# Fitting a nanobody to an acidic surface on a DUF4177 protein

How do you grip a surface crowded with carboxylates? Acidic side chains are comfortable in water, and a binder that covers them must replace that water's hydrogen bonds. Our site, on a DUF4177 domain-containing protein from Bacillaceae, posed this problem across a helix and neighboring strands, with aromatic and aliphatic residues mixed among the acids.

Here is the target: METKLYYDYCVHKIKGSLDDKGPLAELEKNLKLQGEDGYRLINAIPQVYEGSTESTILIFELEYEDKA

And here is the starting nanobody: QVQLQESGGGLVQPGGSLRLSCAASGRTDGYRAMSWFRQAPGKEREFVAVAMLRSGNTFYADSVQGRFTVSRDDAKNTVYLQMNSLKPEDTAVYYCAIGRRPRRISDYDYWGQGTQVTVSA

Co-folded model of the target and the binder:
Amino acid sequence: METKLYYDYCVHKIKGSLDDKGPLAELEKNLKLQGEDGYRLINAIPQVYEGSTESTILIFELEYEDKA
Amino acid sequence: QVQLQESGGGLVQPGGSLRLSCAASGRTDGYRAMSWFRQAPGKEREFVAVAMLRSGNTFYADSVQGRFTVSRDDAKNTVYLQMNSLKPEDTAVYYCAIGRRPRRISDYDYWGQGTQVTVSA
Repeated sequence: METKLYYDYCVHKIKGSLDDKGPLAELEKNLKLQGEDGYRLINAIPQVYEGSTESTILIFELEYEDKA
Repeated sequence: QVQLQESGGGLVQPGGSLRLSCAASGRTDGYRAMSWFRQAPGKEREFVAVAMLRSGNTFYADSVQGRFTVSRDDAKNTVYLQMNSLKPEDTAVYYCAIGRRPRRISDYDYWGQGTQVTVSA
């Protein structure tokens, strides 16, 4: 039986600037929990509005093997 | 070992709502996903929704997206399935399962006995 690699993706948004203690702590907590479920961060995309970062979008990937 | 007990099934009219519960007992720390599957008469058991146990990530089958919401209460080791806008095609036995990965039925090691949901005009 042949197997193939598949990927599940999920998206999480951290509101606020990562310069601030609250959003940075939320980022660190989210990374820990995602990693415990096997997700890797593959991209982080700041959302800038009128010159300020309003949020950061995190894209996570879980690689898994399944039947073809 | 893990034991799962579903509750909350019943008879409801089309457009109605039900909330299913699944209580887990035993050692769950080695598992990553709790999910709902369903099986209608004459059909194969199919994935409905999953809650990932650490991250809180959720995934849904296309057929229930936007109508069903899975949520979790870590303090009670309990997963819920809120089912809104129910249709006759949602009629099935709903099973709770716990396993290692989100979607694949073979990755789920423990299953509940199931709870019947019937949507009838």

Every structure and outcome here was computed, with each mutation judged from a predicted interface and nothing measured. Numbering runs sequentially along each chain, without an antibody scheme. Mutations are always in the binder, and each variant was built on the best design so far.

## p.Phe59Met

Predicted affinity after p.Phe59Met stood far above that of the starting design, which had no reliable placement on the target. Met59, in CDR2, lay against the target's strand residues Asp8 and Tyr64. A flexible thioether may have fitted where a rigid ring could not. We carried it forward.

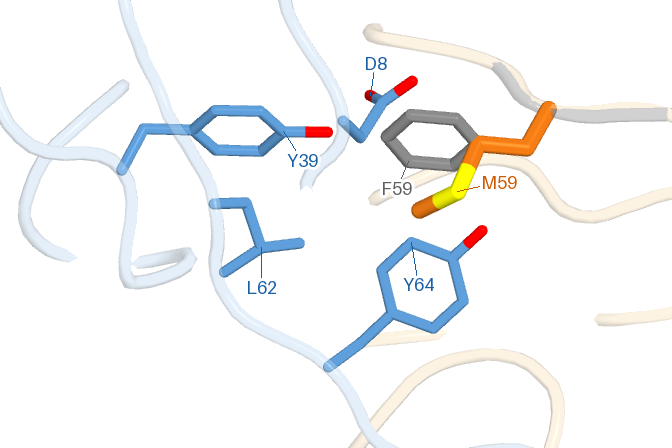
Here is p.Phe59Met, with the old binder overlaid on the new pose: old side chain gray, new one orange, and target Asp8, Tyr39, Leu62 and Tyr64 blue. Each close-up shows one of several predicted models, with close polar atoms joined by dashes; the discussion ignores those that don't recur across predictions.

## p.Arg54Asn + p.Met59Ile

This CDR2 pair seemed to hurt predicted binding badly. Asn54 traded arginine's salt bridge with target Glu36 for a hydrogen bond to target Asp37. The shorter, branched Ile59 still touched the target's Asp8 but lost its Tyr64, as did binder Pro102. Either mutation could have been responsible, and neither was kept.

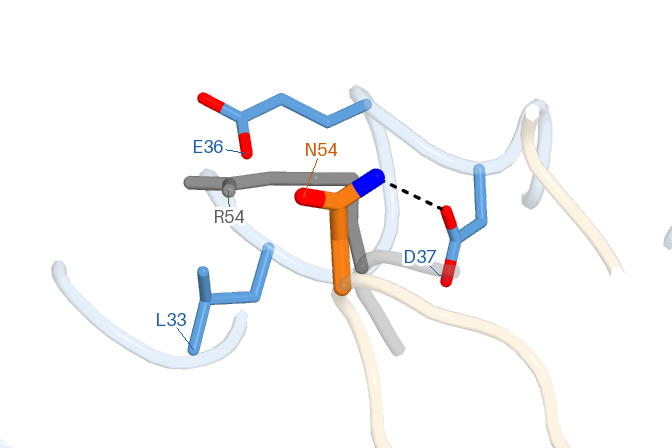
This is p.Arg54Asn beside target Leu33, Glu36 and Asp37.

## p.Asn57Ile

The prediction classed p.Asn57Ile as strongly affinity-reducing. In CDR2, Asn57 had rested on the target's Cys10 and Tyr39 while hydrogen-bonding to its Gln34. Isoleucine's side chain cannot make that bond, which may be why no dependable pose remained. Asparagine stayed.

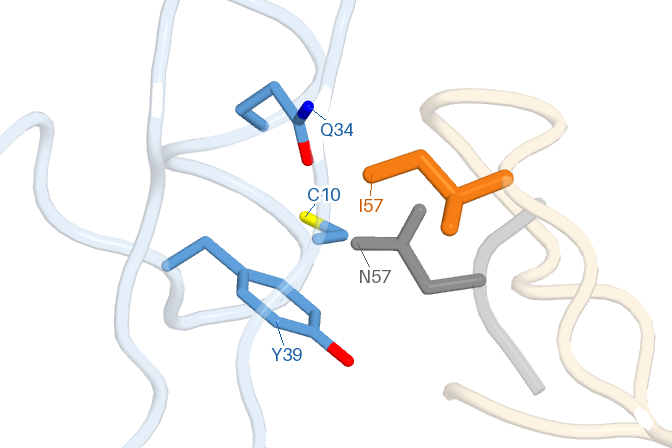
This is p.Asn57Ile with target Cys10, Gln34 and Tyr39.

## p.Leu53Val + p.Arg54Gln + p.Asn57Thr

These mutations marked a large predicted regression from the best design so far, and the binder could no longer be placed with confidence. Leu53 had only grazed target Asp37, but Arg54 had supplied a salt bridge and Asn57 a hydrogen bond. The blame could not be divided, and we kept none.

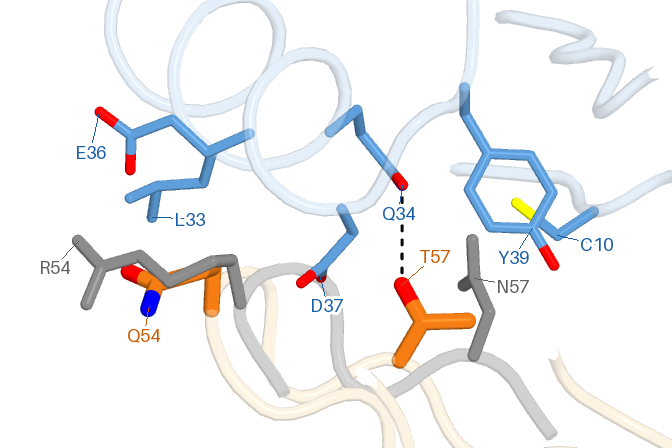
Here are p.Arg54Gln and p.Asn57Thr among target Cys10, Leu33, Gln34, Glu36, Asp37 and Tyr39.

## p.Arg32Tyr + p.Asn57Trp

This pair was expected to weaken the complex greatly. Arg32, in CDR1, had hydrogen-bonded to the backbone of target Glu36 and leaned on target Asp37. Tryptophan was plausibly too bulky for Asn57's place, though the two rings arrived together. No convincing pose emerged, and both were dropped.

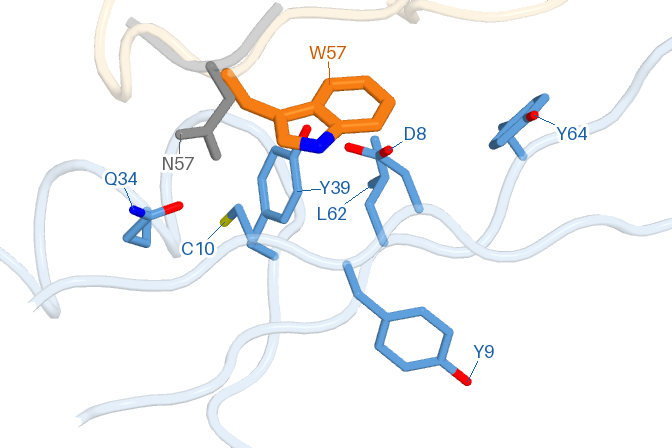
Overlaid on the earlier pose, p.Asn57Trp appears near target Cys10, Gln34 and Tyr39.

## p.Ser55Arg + p.Thr58Arg + p.Arg103Thr

Computationally, this variant bound far less favorably than the best design so far. Ser55 had hydrogen-bonded to target Asp37, Thr58 had no consistent partner, and Arg103, in CDR3, had formed a salt bridge with target Asp66. Despite extra positive charge against an acidic target, the pose became unreliable, and we moved on.

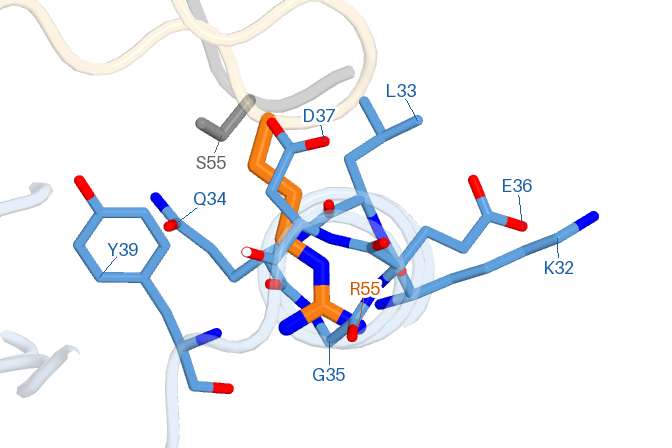
Overlaid on the earlier pose, p.Ser55Arg appears near target Leu33, Gln34 and Asp37.

## p.Arg54His + p.Ser55Trp + p.Arg103Val

Predicted affinity after these mutations stood above that of the best design so far. His54 gave up the salt bridge with target Glu36 but added a hydrogen bond to target Asp37. Trp55 lost serine's side-chain bond to that aspartate, kept the backbone one, and spread beyond the target's Gln34 onto His12, Asn30 and Leu33. The backbone of binder Leu53 now bonded to Asp37 too. Val103 stayed against target Tyr64 and Asp66, without a salt bridge.

Notice that two salt bridges disappeared. Broader packing and new hydrogen bonds may have outweighed them, although no mutation earned individual credit. All three went forward.

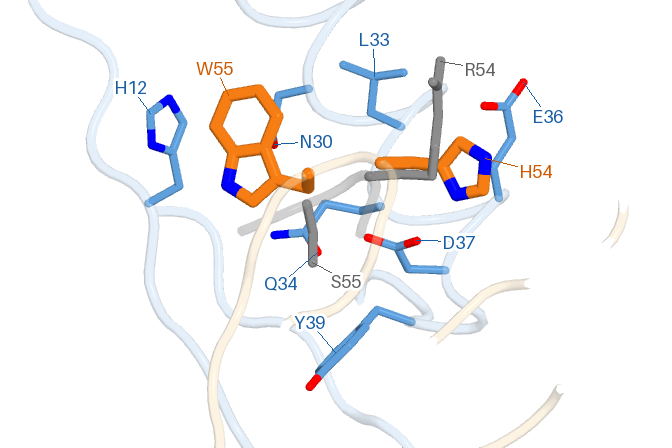
Here are p.Ser55Trp and p.Arg54His with target His12, Asn30, Leu33, Gln34, Glu36 and Asp37.

## p.Asp29Ser + p.Arg32Ser + p.Val103Arg

Together, these changes seemed to do little to predicted binding. Position 29 had no lasting contact either way. Ser32 lost arginine's hydrogen bond and merely brushed the target's Glu36 and Asp37, while Arg103 recovered its salt bridge with target Asp66. The effects may have been small or may have cancelled, and the best design so far stood.

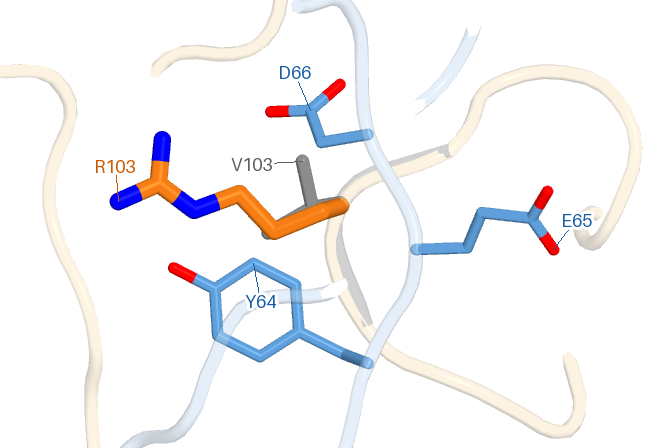
This is p.Val103Arg beside target Tyr64, Glu65 and Asp66.

## p.Arg32Ile + p.Trp55Ser + p.Met59Phe

This combination was classed as strongly affinity-reducing in the prediction. Ile32 lost the bond to target Glu36's backbone. Ser55 regained a hydrogen bond to the target's Asp37 but no longer reached His12, Asn30 or Leu33, and Phe59 missed its Tyr64. A salt bridge between binder Glu44 and target Lys67 also vanished. Lost packing was a plausible cause, and we kept none of these mutations.

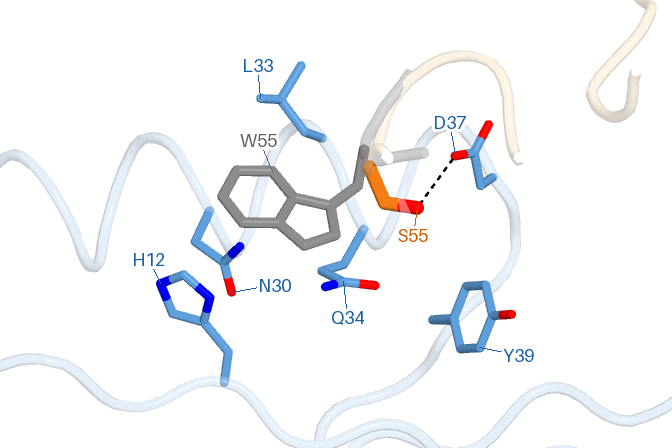
This is p.Trp55Ser among target His12, Asn30, Leu33, Gln34 and Asp37.

## p.Asn57Val

With p.Asn57Val we saw a large predicted regression, and no trustworthy pose. Valine is close to asparagine in size, so bulk alone was an unlikely explanation. Like isoleucine, it branches near the backbone and offers target Gln34 no side-chain hydrogen bond. Asn57 remained.

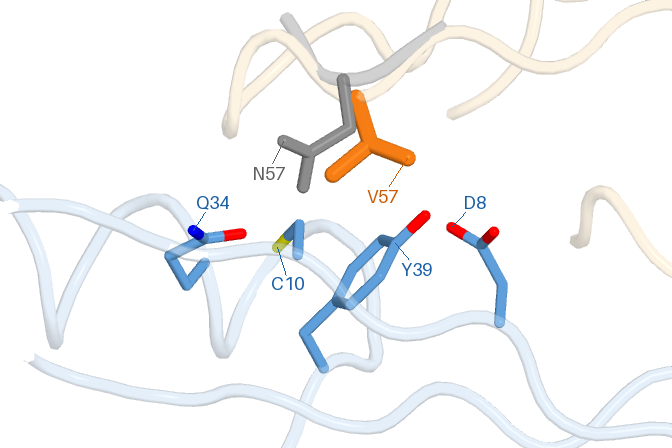
Overlaid on the earlier pose, p.Asn57Val appears with target Asp8, Cys10, Gln34 and Tyr39.

## p.Met52Asn

This CDR2 mutation was expected to weaken the complex severely. Met52 had simply rested against target Asp37, yet without it the binder found no secure placement. That modest contact hardly explained the result, though methionine may also have supported the loop. We retained it.

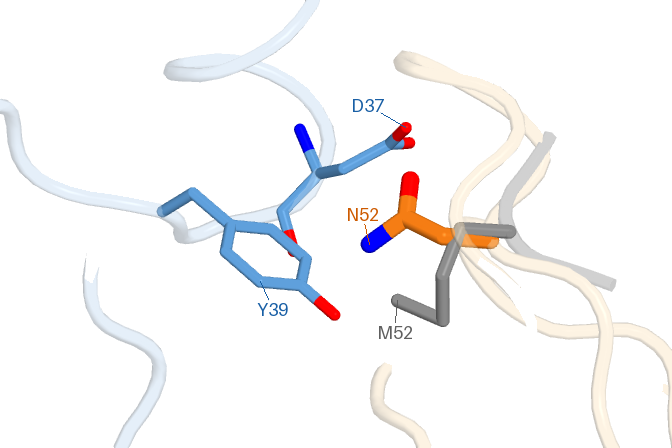
Overlaid on the earlier pose, p.Met52Asn appears near target Asp37 and Tyr39.

## p.Arg32Lys + p.Asn57Gly + p.Val103Phe

Computationally, this variant compared very unfavorably with the best design so far, and its pose was uncertain. Lys32 preserved the charge, Phe103 added bulk where valine had met target Tyr64 and Asp66, and Gly57 removed the amide that had bonded to target Gln34. That last loss fitted the earlier pattern without isolating it. Nothing was carried forward.

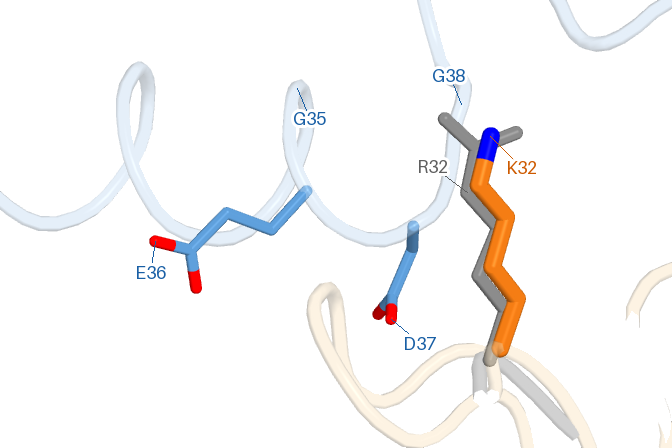
Overlaid on the earlier pose, p.Arg32Lys appears beside target Gly35, Glu36, Asp37 and Gly38.

## p.Arg32Ser + p.Arg104Asn

Predicted affinity after this pair stood above that of the best design so far. Ser32 again only skimmed the target's Glu36 and Asp37. In CDR3, Asn104 replaced a salt bridge to target Glu65 with a hydrogen bond, and binder Arg101 gained a bond to the backbone of target Glu63. The shorter amide may have let the loop settle along that strand, but neither mutation was tested alone. We kept both.

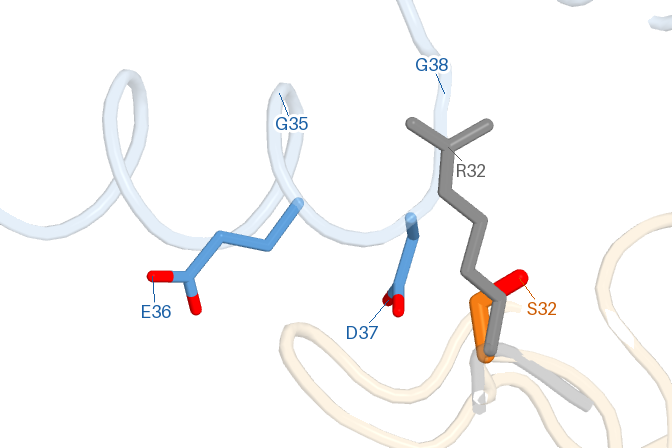
This is p.Arg32Ser beside target Gly35, Glu36, Asp37 and Gly38.

## p.Ser32Asp

The p.Ser32Asp change seemed to hurt predicted binding greatly. Aspartate made as little contact as serine, but it put a negative charge near target Glu36 and Asp37. Binder His54 switched its side-chain hydrogen bond from Asp37 to Glu36, and Asn104 lost its bond to target Glu65. Repulsion probably disturbed the fit, so serine stayed.

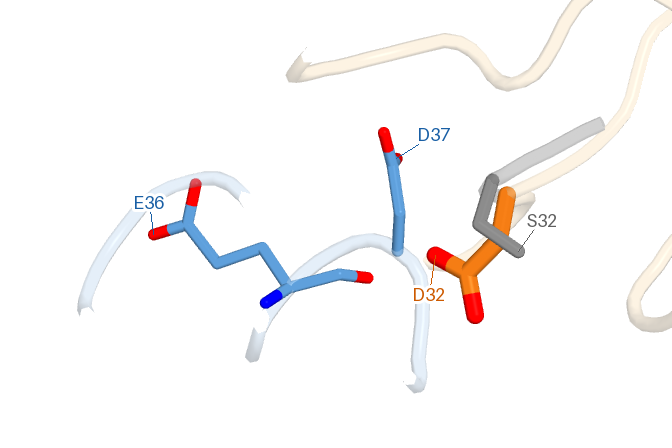
This is p.Ser32Asp with target Glu36 and Asp37.

## p.Met52Leu + p.Asn104Asp

The prediction classed this pair as strongly affinity-reducing. Leu52 still touched target Asp37 and added target Tyr39. Asp104, however, lost the hydrogen bond to target Glu65 and sat close to the like charge of target Asp66. Repulsion was the natural suspect, though leucine could not be cleared. Both were discarded.

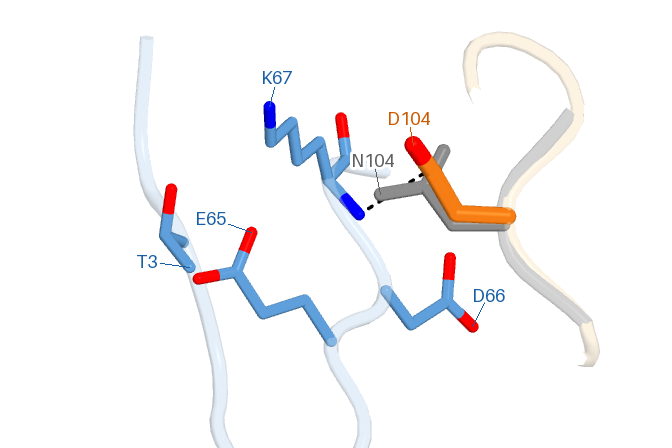
This is p.Asn104Asp among target Thr3, Glu65, Asp66 and Lys67.

## p.Asn104Val

This mutation marked a large predicted regression from the best design so far. Val104 lay against target Asp66 and abandoned target Glu65. With no negative charge introduced this time, the result suggested that a hydrogen-bond donor for Glu65 mattered in itself. We kept asparagine.

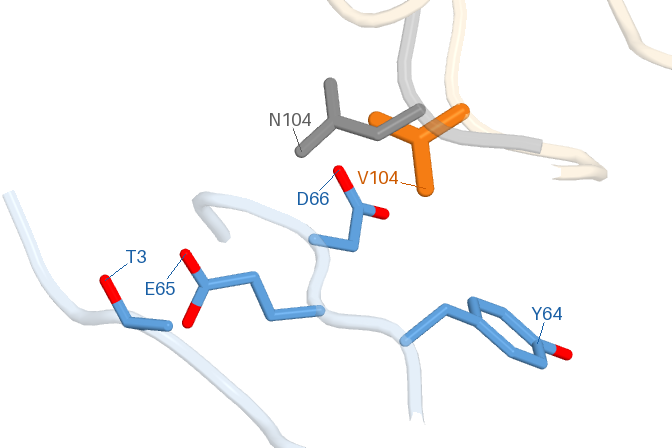
This is p.Asn104Val among target Thr3, Tyr64, Glu65 and Asp66.

## What this target wants from a binder

The best design overall carried p.Arg32Ser + p.Arg54His + p.Ser55Trp + p.Phe59Met + p.Arg103Val + p.Arg104Asn. It had a confidently modelled interface and far better predicted binding than the start.

Here is its sequence: QVQLQESGGGLVQPGGSLRLSCAASGRTDGYSAMSWFRQAPGKEREFVAVAMLHWGNTMYADSVQGRFTVSRDDAKNTVYLQMNSLKPEDTAVYYCAIGRRPVNISDYDYWGQGTQVTVSA

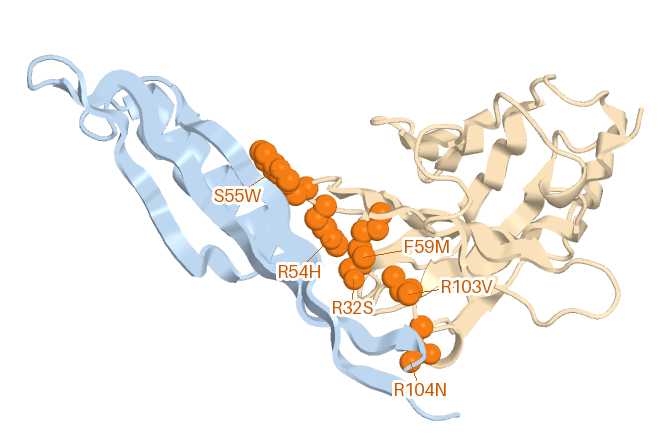
This is the whole final complex, target pale blue and binder pale orange, with side chains that differ from the start as orange spheres.

The predictions favored an interface led by CDR2. The backbones of binder residues 53 to 55 and the His54 side chain hydrogen-bonded to target Asp37, with Met52 packed against it. A broad aromatic at 55 covered the target helix and reached its His12. Position 57 favored an amide for target Gln34, and 59 a flexible hydrophobic side chain spanning target Asp8 and Tyr64.

CDR3 held the target's strand: Arg101 bonded to the backbone of Glu63, Pro102 rested on Leu62, and Val103 on Tyr64 and Asp66. Position 104 favored a hydrogen-bond donor for target Glu65, while a small, neutral serine sufficed at 32.

The predictions argued against acids at 32 and probably 104, valine at 104, and replacing Asn57 or Met52. Above all, they favored close packing and well-placed hydrogen bonds over simply adding positive charge: the best design faced this acidic surface with four fewer arginines than we started with.